# Replacements in a nanobody against a PDDEXK-like domain protein

The target is the putative exodeoxyribonuclease 8 PDDEXK-like domain-containing protein.

Target sequence, possibly a single domain: MSATWFKKFLACEAEALAELQGKWEPVMNSTALVVGNWLHSYFESEKAHAKFVDEHPEAISSQGPSKGHLKKDFKIAESMIEALSDDHDFNLLYQGDKEVIVTGEIGGYPWKGKIDCLNLKQGYFVDLKTTADIYKAYWNPETREKEPFVYAYNYPLQMAVYQELIKQQFGVDCKPYIVAVSKQDPPDKQAIDLPEYRLTNAMNQVLESQQHIQDAIKGEADPIQCGHCAYCRSTKKLESVVSADDLLID

Starting nanobody, numbered sequentially like the target: QVQLVESGGGSVQPGGSLRLSCVVSGYTSNVVSTGWFRQVPGKGLEWVSGINTADSSAYYADSVKGRFTISQDNAKNTVYLQMNSLKPEDTAMYYCAALAIDPSTSSIYTYWGKGTQVTVSS

Co-folded model of the target and the binder:
Amino acid sequence: MSATWFKKFLACEAEALAELQGKWEPVMNSTALVVGNWLHSYFESEKAHAKFVDEHPEAISSQGPSKGHLKKDFKIAESMIEALSDDHDFNLLYQGDKEVIVTGEIGGYPWKGKIDCLNLKQGYFVDLKTTADIYKAYWNPETREKEPFVYAYNYPLQMAVYQELIKQQFGVDCKPYIVAVSKQDPPDKQAIDLPEYRLTNAMNQVLESQQHIQDAIKGEADPIQCGHCAYCRSTKKLESVVSADDLLID
Amino acid sequence: QVQLVESGGGSVQPGGSLRLSCVVSGYTSNVVSTGWFRQVPGKGLEWVSGINTADSSAYYADSVKGRFTISQDNAKNTVYLQMNSLKPEDTAMYYCAALAIDPSTSSIYTYWGKGTQVTVSS
């Protein structure tokens, strides 16, 4: 299990299981994924970045007055790299082992993660995140309140999992830090920590939800359907008639 | 408080060598990394090198890789920058800096030395 896959299962077990089985291909913004990995490879090593750039010729414009130059999204990626590379605090903070694989067992099941920058001796790790706007508010339909991107993307779960896996593998309690950089011009940036209760609550959610998720993967339980994602809509059948009065939901 | 005092700057010919020292003192228990920055006249501050004080892992800007070596002597609370094969473009004010993270508040504090001048000219 990984934090990325577990979050998919928390959102919709039916969609996540169908994707895991190769029966469903969710719509993805492939450019956003490549841009994110453009940054991660840069801050990993010069060799890693050179290899990554060579593997992605689609980053270079092939037509018009921009021919032979970086496409817009990758020019933005270069600006984000410059904003972090020129930041004195980031250069001092982002020191440690890069792209570290960690493994362990949570709730009786195997887990793995990959840590962007791990500083075991100083007891912290750093996770790089790109976002459109660090201070953009997101609506949470469960709480009916606005929340920051960190909570909207459930990064506390990812950080809590990583913290636990580091503890199991290395015996060190490491504090998570998120460094966010925005796609704005010029880029915004922020070092972010998480309140301890957010990490505790995220780990409790993993422990409470994992058994049913694992049973669904094994075929021993029916996967929970969220009822509103693209996969759930694609598999929906007319099974009953509902009153128009029942179509209004809070 | 953390205090940093640089020394070892001076004038050298191109291809020469210098060794910078940074003595770190005060409440150093929260210091997680130490590094060197430089400021070329008319330009901004540029990161040069950093060292993780716990395991001595060293990091370098591309412009100095293979020419500069960062090291530390924990018994003397001193970080060194050995600069070899110096070029005129290495002429700058060199600053030692230390980053500390307060474990109770998670606040980041950066402490700076006064700098030491390095001049590379024929």

All structures and changes in binding are computed predictions rather than measurements.

## L99->G and I108->E

Before I order L99->G with I108->E, are they predicted to hurt binding? Yes, predicted binding suffers relative to the starting design, which remains the baseline.

In the binder's CDR3, L99 rests against target D89, L92 and L93, while I108 only grazes target D89 and A191. The variant cannot be placed reliably on the target. Glycine removes a hydrophobic side chain and glutamate brings negative charge near D89, so either replacement could be responsible.

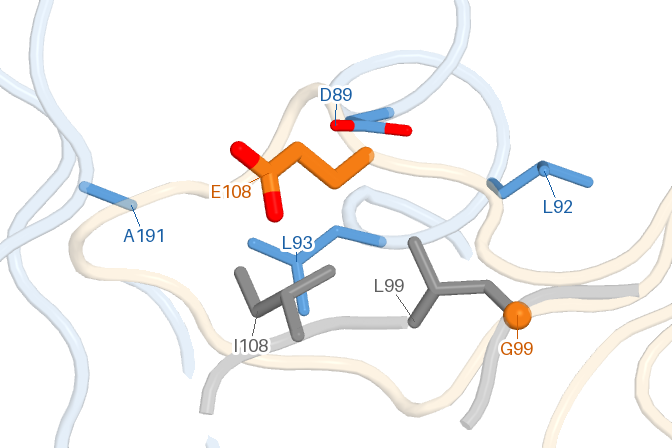
L99->G and I108->E are overlaid on the baseline pose, with old side chains gray, new ones orange, and target D89, L92, L93 and A191 blue. In every panel, a dashed line is a polar contact in that particular model; some don't hold up in repeat predictions, and the text doesn't count them.

## L99->I

I need a binder at least as good as the baseline, so does L99->I clear that bar? No, it is predicted to fall short.

Isoleucine is as large as leucine and also hydrophobic, but it branches closer to the backbone. The variant's position is uncertain, leaving its contacts unknown. The patch around target L92 and L93 may select for shape as well as hydrophobicity. L99 stays.

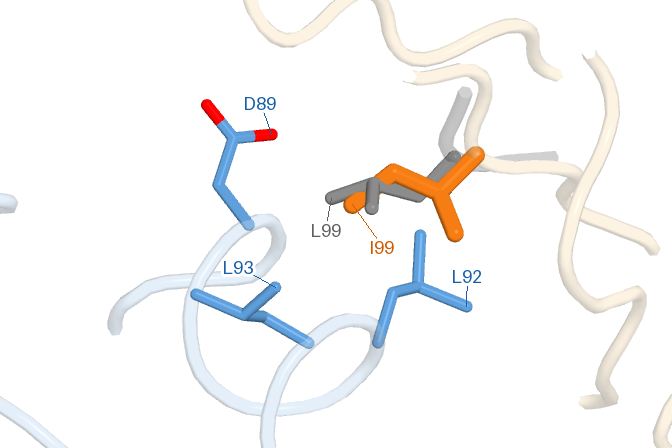
L99->I is shown beside target D89, L92 and L93.

## Y59->L

Up, down or flat: where does predicted binding go after Y59->L? Down.

Y59, in CDR2, lies against target Q95 and G96 and hydrogen-bonds to the G96 backbone. No dependable complex emerges with leucine. A branched aliphatic side chain may be a poor partner for this polar loop, and the baseline keeps tyrosine.

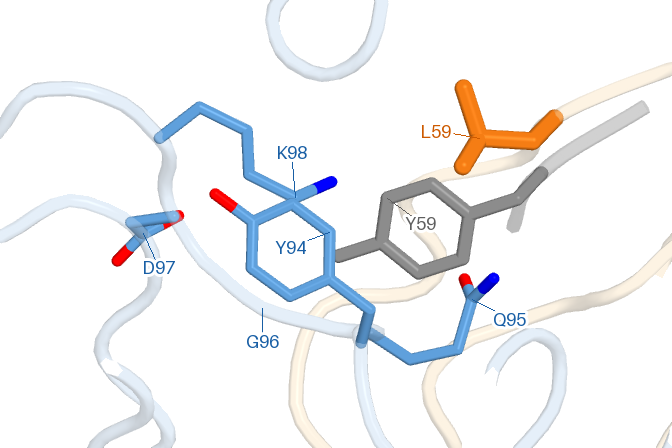
Y59->L appears with target Y94, Q95, G96, D97 and K98.

## I101->V

Could you tell me whether I101->V improves on the baseline? No, modelled binding declines.

I101, in CDR3, leans on target Y177. Valine is one carbon shorter and may reach that aromatic residue less well, although the variant has no trustworthy placement to confirm this. The replacement is dropped.

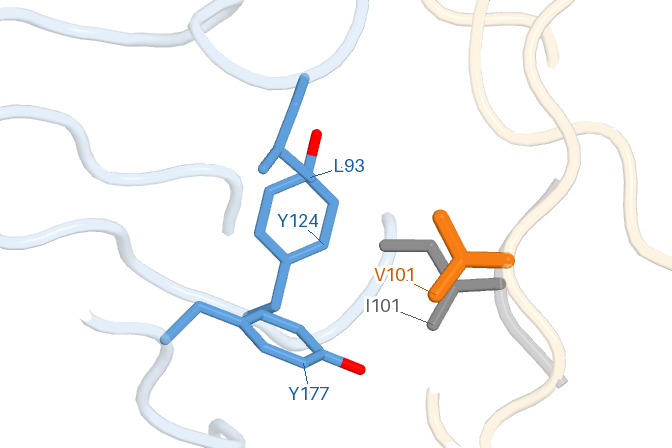
I101->V is drawn with target L93, Y124 and Y177.

## I108->V

What is the call on I108->V: keep, cut or indifferent? Cut; predicted binding worsens.

This CDR3 isoleucine makes only glancing contact with target D89 and A191, and the valine variant settles into no clear binding mode. Such light contacts do not explain the loss.

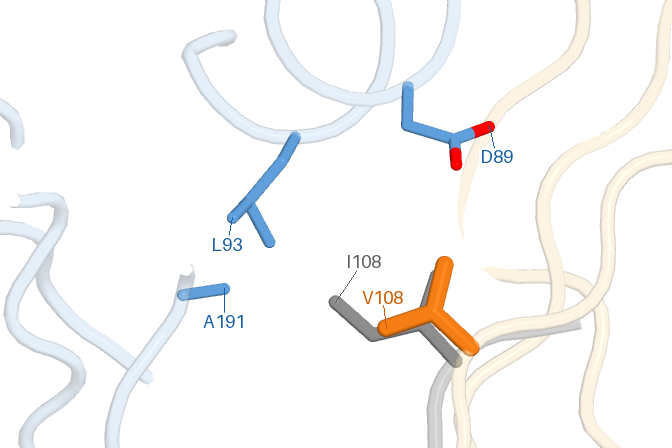
I108->V is shown near target D89, L93 and A191.

## N52->D

Is the N52->D variant expected to keep, gain or lose binding? It is expected to gain, and it becomes the baseline.

In CDR2, N52 hydrogen-bonds to target N119, whereas aspartate bonds to both N119 and Q122. Its similarly sized carboxylate can accept hydrogen bonds from both amides, and nearby target K121 may favor the charge.

Elsewhere, the backbones of binder V32 and S106 gain hydrogen bonds to target Q122 and Y177, respectively, and binder I108 settles against target L93. In exchange, binder V32 and Y59 lose their packing against target Y124 and G96, and the binder's I51 backbone releases target Q95. The benefit may reflect this whole adjustment.

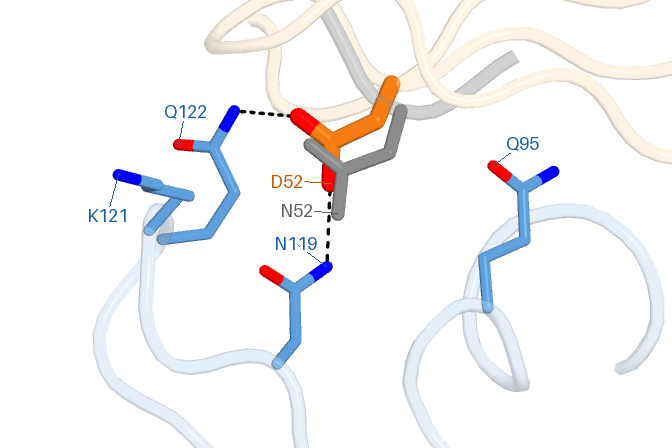
N52->D appears among target Q95, N119, K121 and Q122.

## T34->V

Before T34->V goes on the order sheet, should I expect it to hurt binding? No, it is predicted to help, and it joins the baseline.

Both threonine and valine at this CDR1 position merely brush target L92. However, binder S33 gains a hydrogen bond to target Q95, and framework F37 now meets target N91. Exchanging a hydroxyl for a methyl group may help indirectly, by changing how neighboring residues sit.

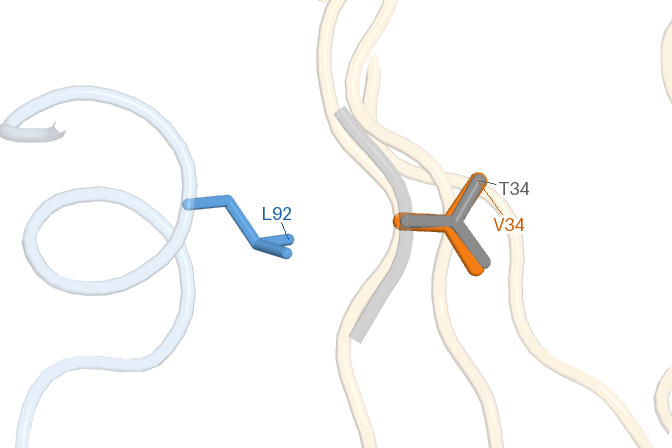
T34->V is drawn beside target L92.

## A54->V

Does A54->V give me a binder at least as good as the baseline? No, its predicted binding falls far short.

A54, in CDR2, fits against target K121 and Q122. With valine, the complex has no well-defined arrangement. The added methyl groups plausibly crowd a spot where the two loops approach closely, so alanine stays.

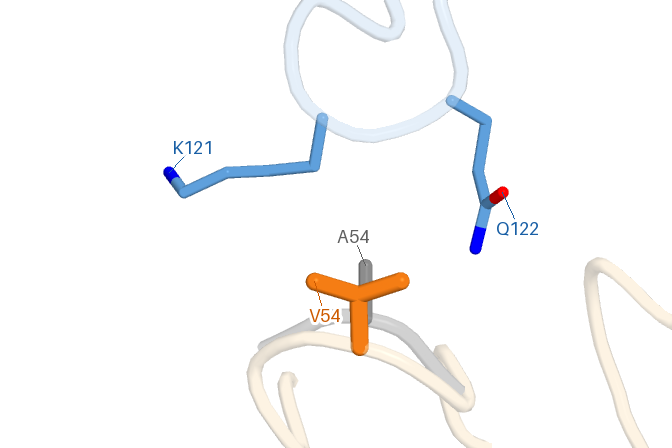
A54->V is shown facing target K121 and Q122.

## Y59->V and T110->N

Is computed binding up, down or flat after Y59->V with T110->N? Down, so neither is carried forward.

Valine makes no persistent target contact, giving up tyrosine's packing against Q95 and its hydrogen bond to the G96 backbone. In CDR3, asparagine preserves threonine's hydrogen bond to target D89. The binder's D52 backbone gains a bond to target Q95, while its F37 parts from target N91. The contacts cast more suspicion on position 59, but neither replacement is tested alone.

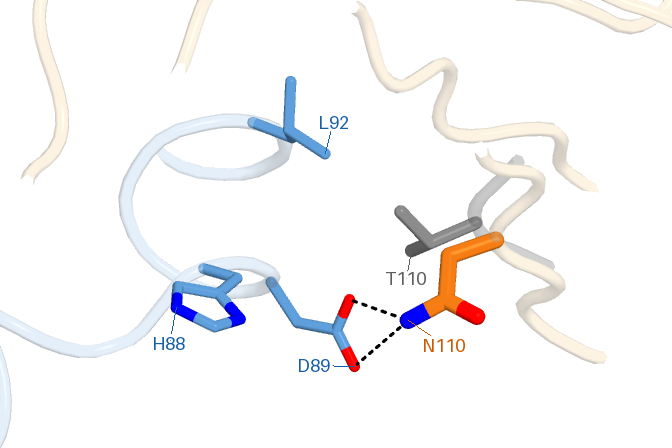
T110->N appears with target H88, D89 and L92.

## V32->N

Compared with the baseline, does the V32->N variant bind better? No, predicted binding declines sharply.

V32, in CDR1, nestles against target Q122 and hydrogen-bonds to it through the binder's backbone. The asparagine variant cannot be positioned with confidence. Since a backbone bond needs no polar side chain, the amide may add little while sacrificing valine's fit. V32 is retained.

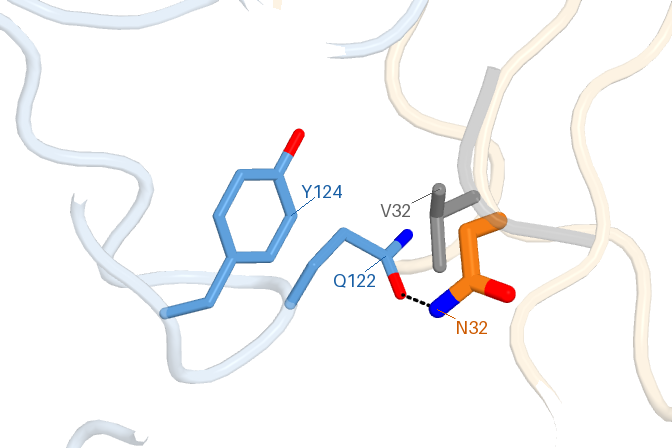
V32->N is drawn next to target Q122 and Y124.

## D55->E

Keep, cut or indifferent: what is the call on D55->E? Cut; modelled binding worsens greatly.

D55, in CDR2, lies against target K121. Glutamate keeps that contact and adds a salt bridge. Yet binder D52 loses its hydrogen bond to target N119, binder I101 leaves target Y124, and the binder's S106 backbone loses its bond to target Y177. Accommodating the longer side chain may shift the nanobody, costing more than the salt bridge returns.

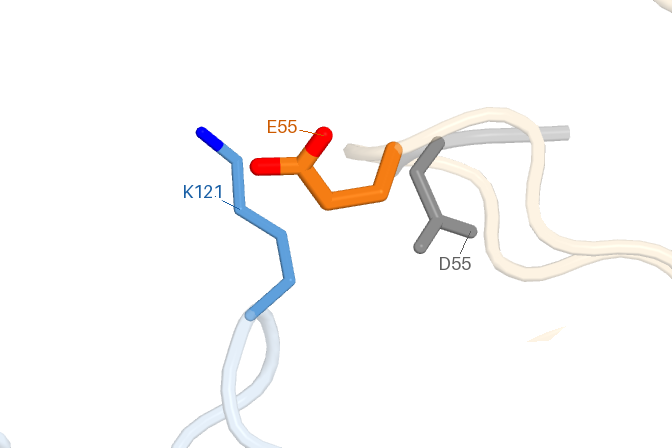
D55->E is shown with target K121.

## A98->T

Would you expect the A98->T variant to keep, gain or lose binding? It is predicted to lose a great deal, so alanine stays.

Either residue at this CDR3 position only skims target L92, but with threonine, binder S33 loses its hydrogen bond to target Q95. A larger, polar side chain might disturb the base of the loop, though the contacts alone hardly account for so large a drop.

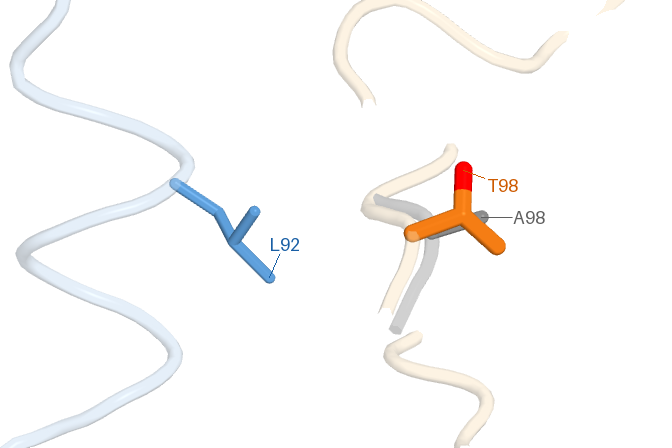
A98->T appears near target L92.

## S106->G

Before I order S106->G, does it hurt binding? No, it is predicted to help, and it enters the baseline.

S106, in CDR3, touches and hydrogen-bonds to target K175. Glycine gives up those contacts but keeps the backbone hydrogen bond to target Y177. Binder F37 also loses contact with target N91. No new contact explains the gain; glycine's flexibility may let the loop hold its backbone bond with less strain.

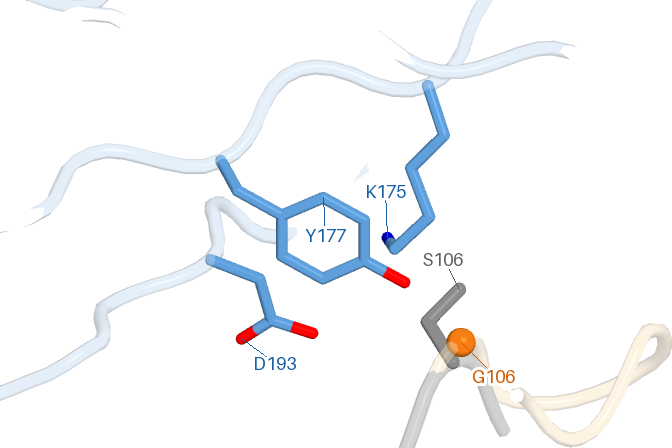
S106->G is drawn with target K175, Y177 and D193.

## S29->P and Y59->H

With the baseline as the bar, does S29->P with Y59->H clear it? Yes, predicted binding surpasses it, and both replacements are kept.

Neither serine nor proline at position 29, in CDR1, holds a lasting target contact. Histidine at 59 only grazes target Q95 and lacks tyrosine's bond to the G96 backbone. Meanwhile, Q95 gains a hydrogen bond with the binder's V32 backbone and packing against binder D52.

Proline may stiffen CDR1, and histidine retains a flat, polar ring that leucine and valine lack. Neither replacement can be credited on its own.

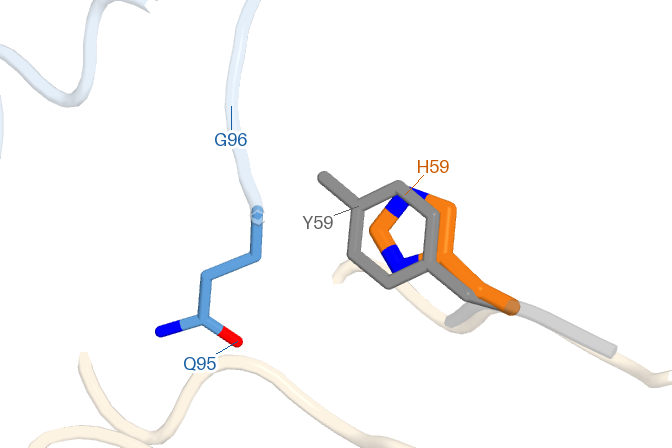
Y59->H is shown beside target Q95 and G96.

## S29->P, T34->V, N52->D, Y59->H and S106->G together

The best design carries these five replacements. Its interface is modelled with confidence, and its predicted binding is far better than that of the starting design.

Final nanobody: QVQLVESGGGSVQPGGSLRLSCVVSGYTPNVVSVGWFRQVPGKGLEWVSGIDTADSSAHYADSVKGRFTISQDNAKNTVYLQMNSLKPEDTAMYYCAALAIDPSTGSIYTYWGKGTQVTVSS

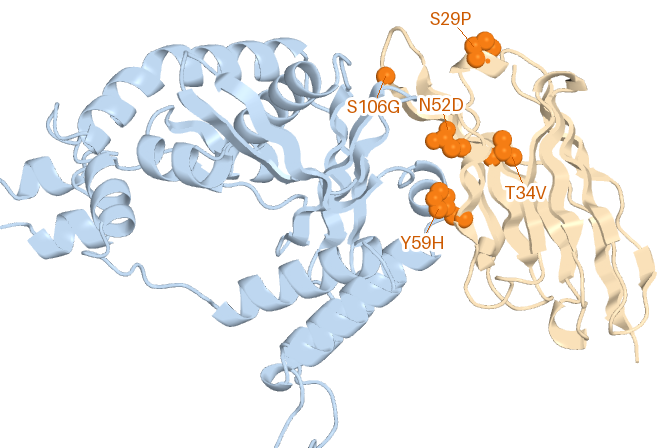
The whole final complex is shown with the target pale blue, the binder pale orange and the side chains that differ from the start as orange spheres.

What does this target want from a binder? The predictions favor hydrophobic side chains of the right shape over its helical patch and adjoining strands. Framework F37, L45, W47 and W112 cover target H88, N91 and L92. In CDR3, leucine at 99 and isoleucines at 101 and 108 cover target L92, L93, Y124 and Y177, and even conservative replacements fare worse.

Around target Q95, N119, K121 and Q122, the predictions favor compact partners: valine at binder position 32, alanine at 54, and aspartates at 52 and 55, with D55 forming a salt bridge to K121 in the final model. Binder S33 and T53 add hydrogen bonds here, as T110 does to target D89. Valine at 34 and glycine at 106 are also favored, while proline at 29 and histidine at 59 are supported only as a pair.

The predictions argue against aliphatic residues at binder position 59, and most strongly against enlarging A54 or A98, lengthening D55, or putting asparagine in place of V32.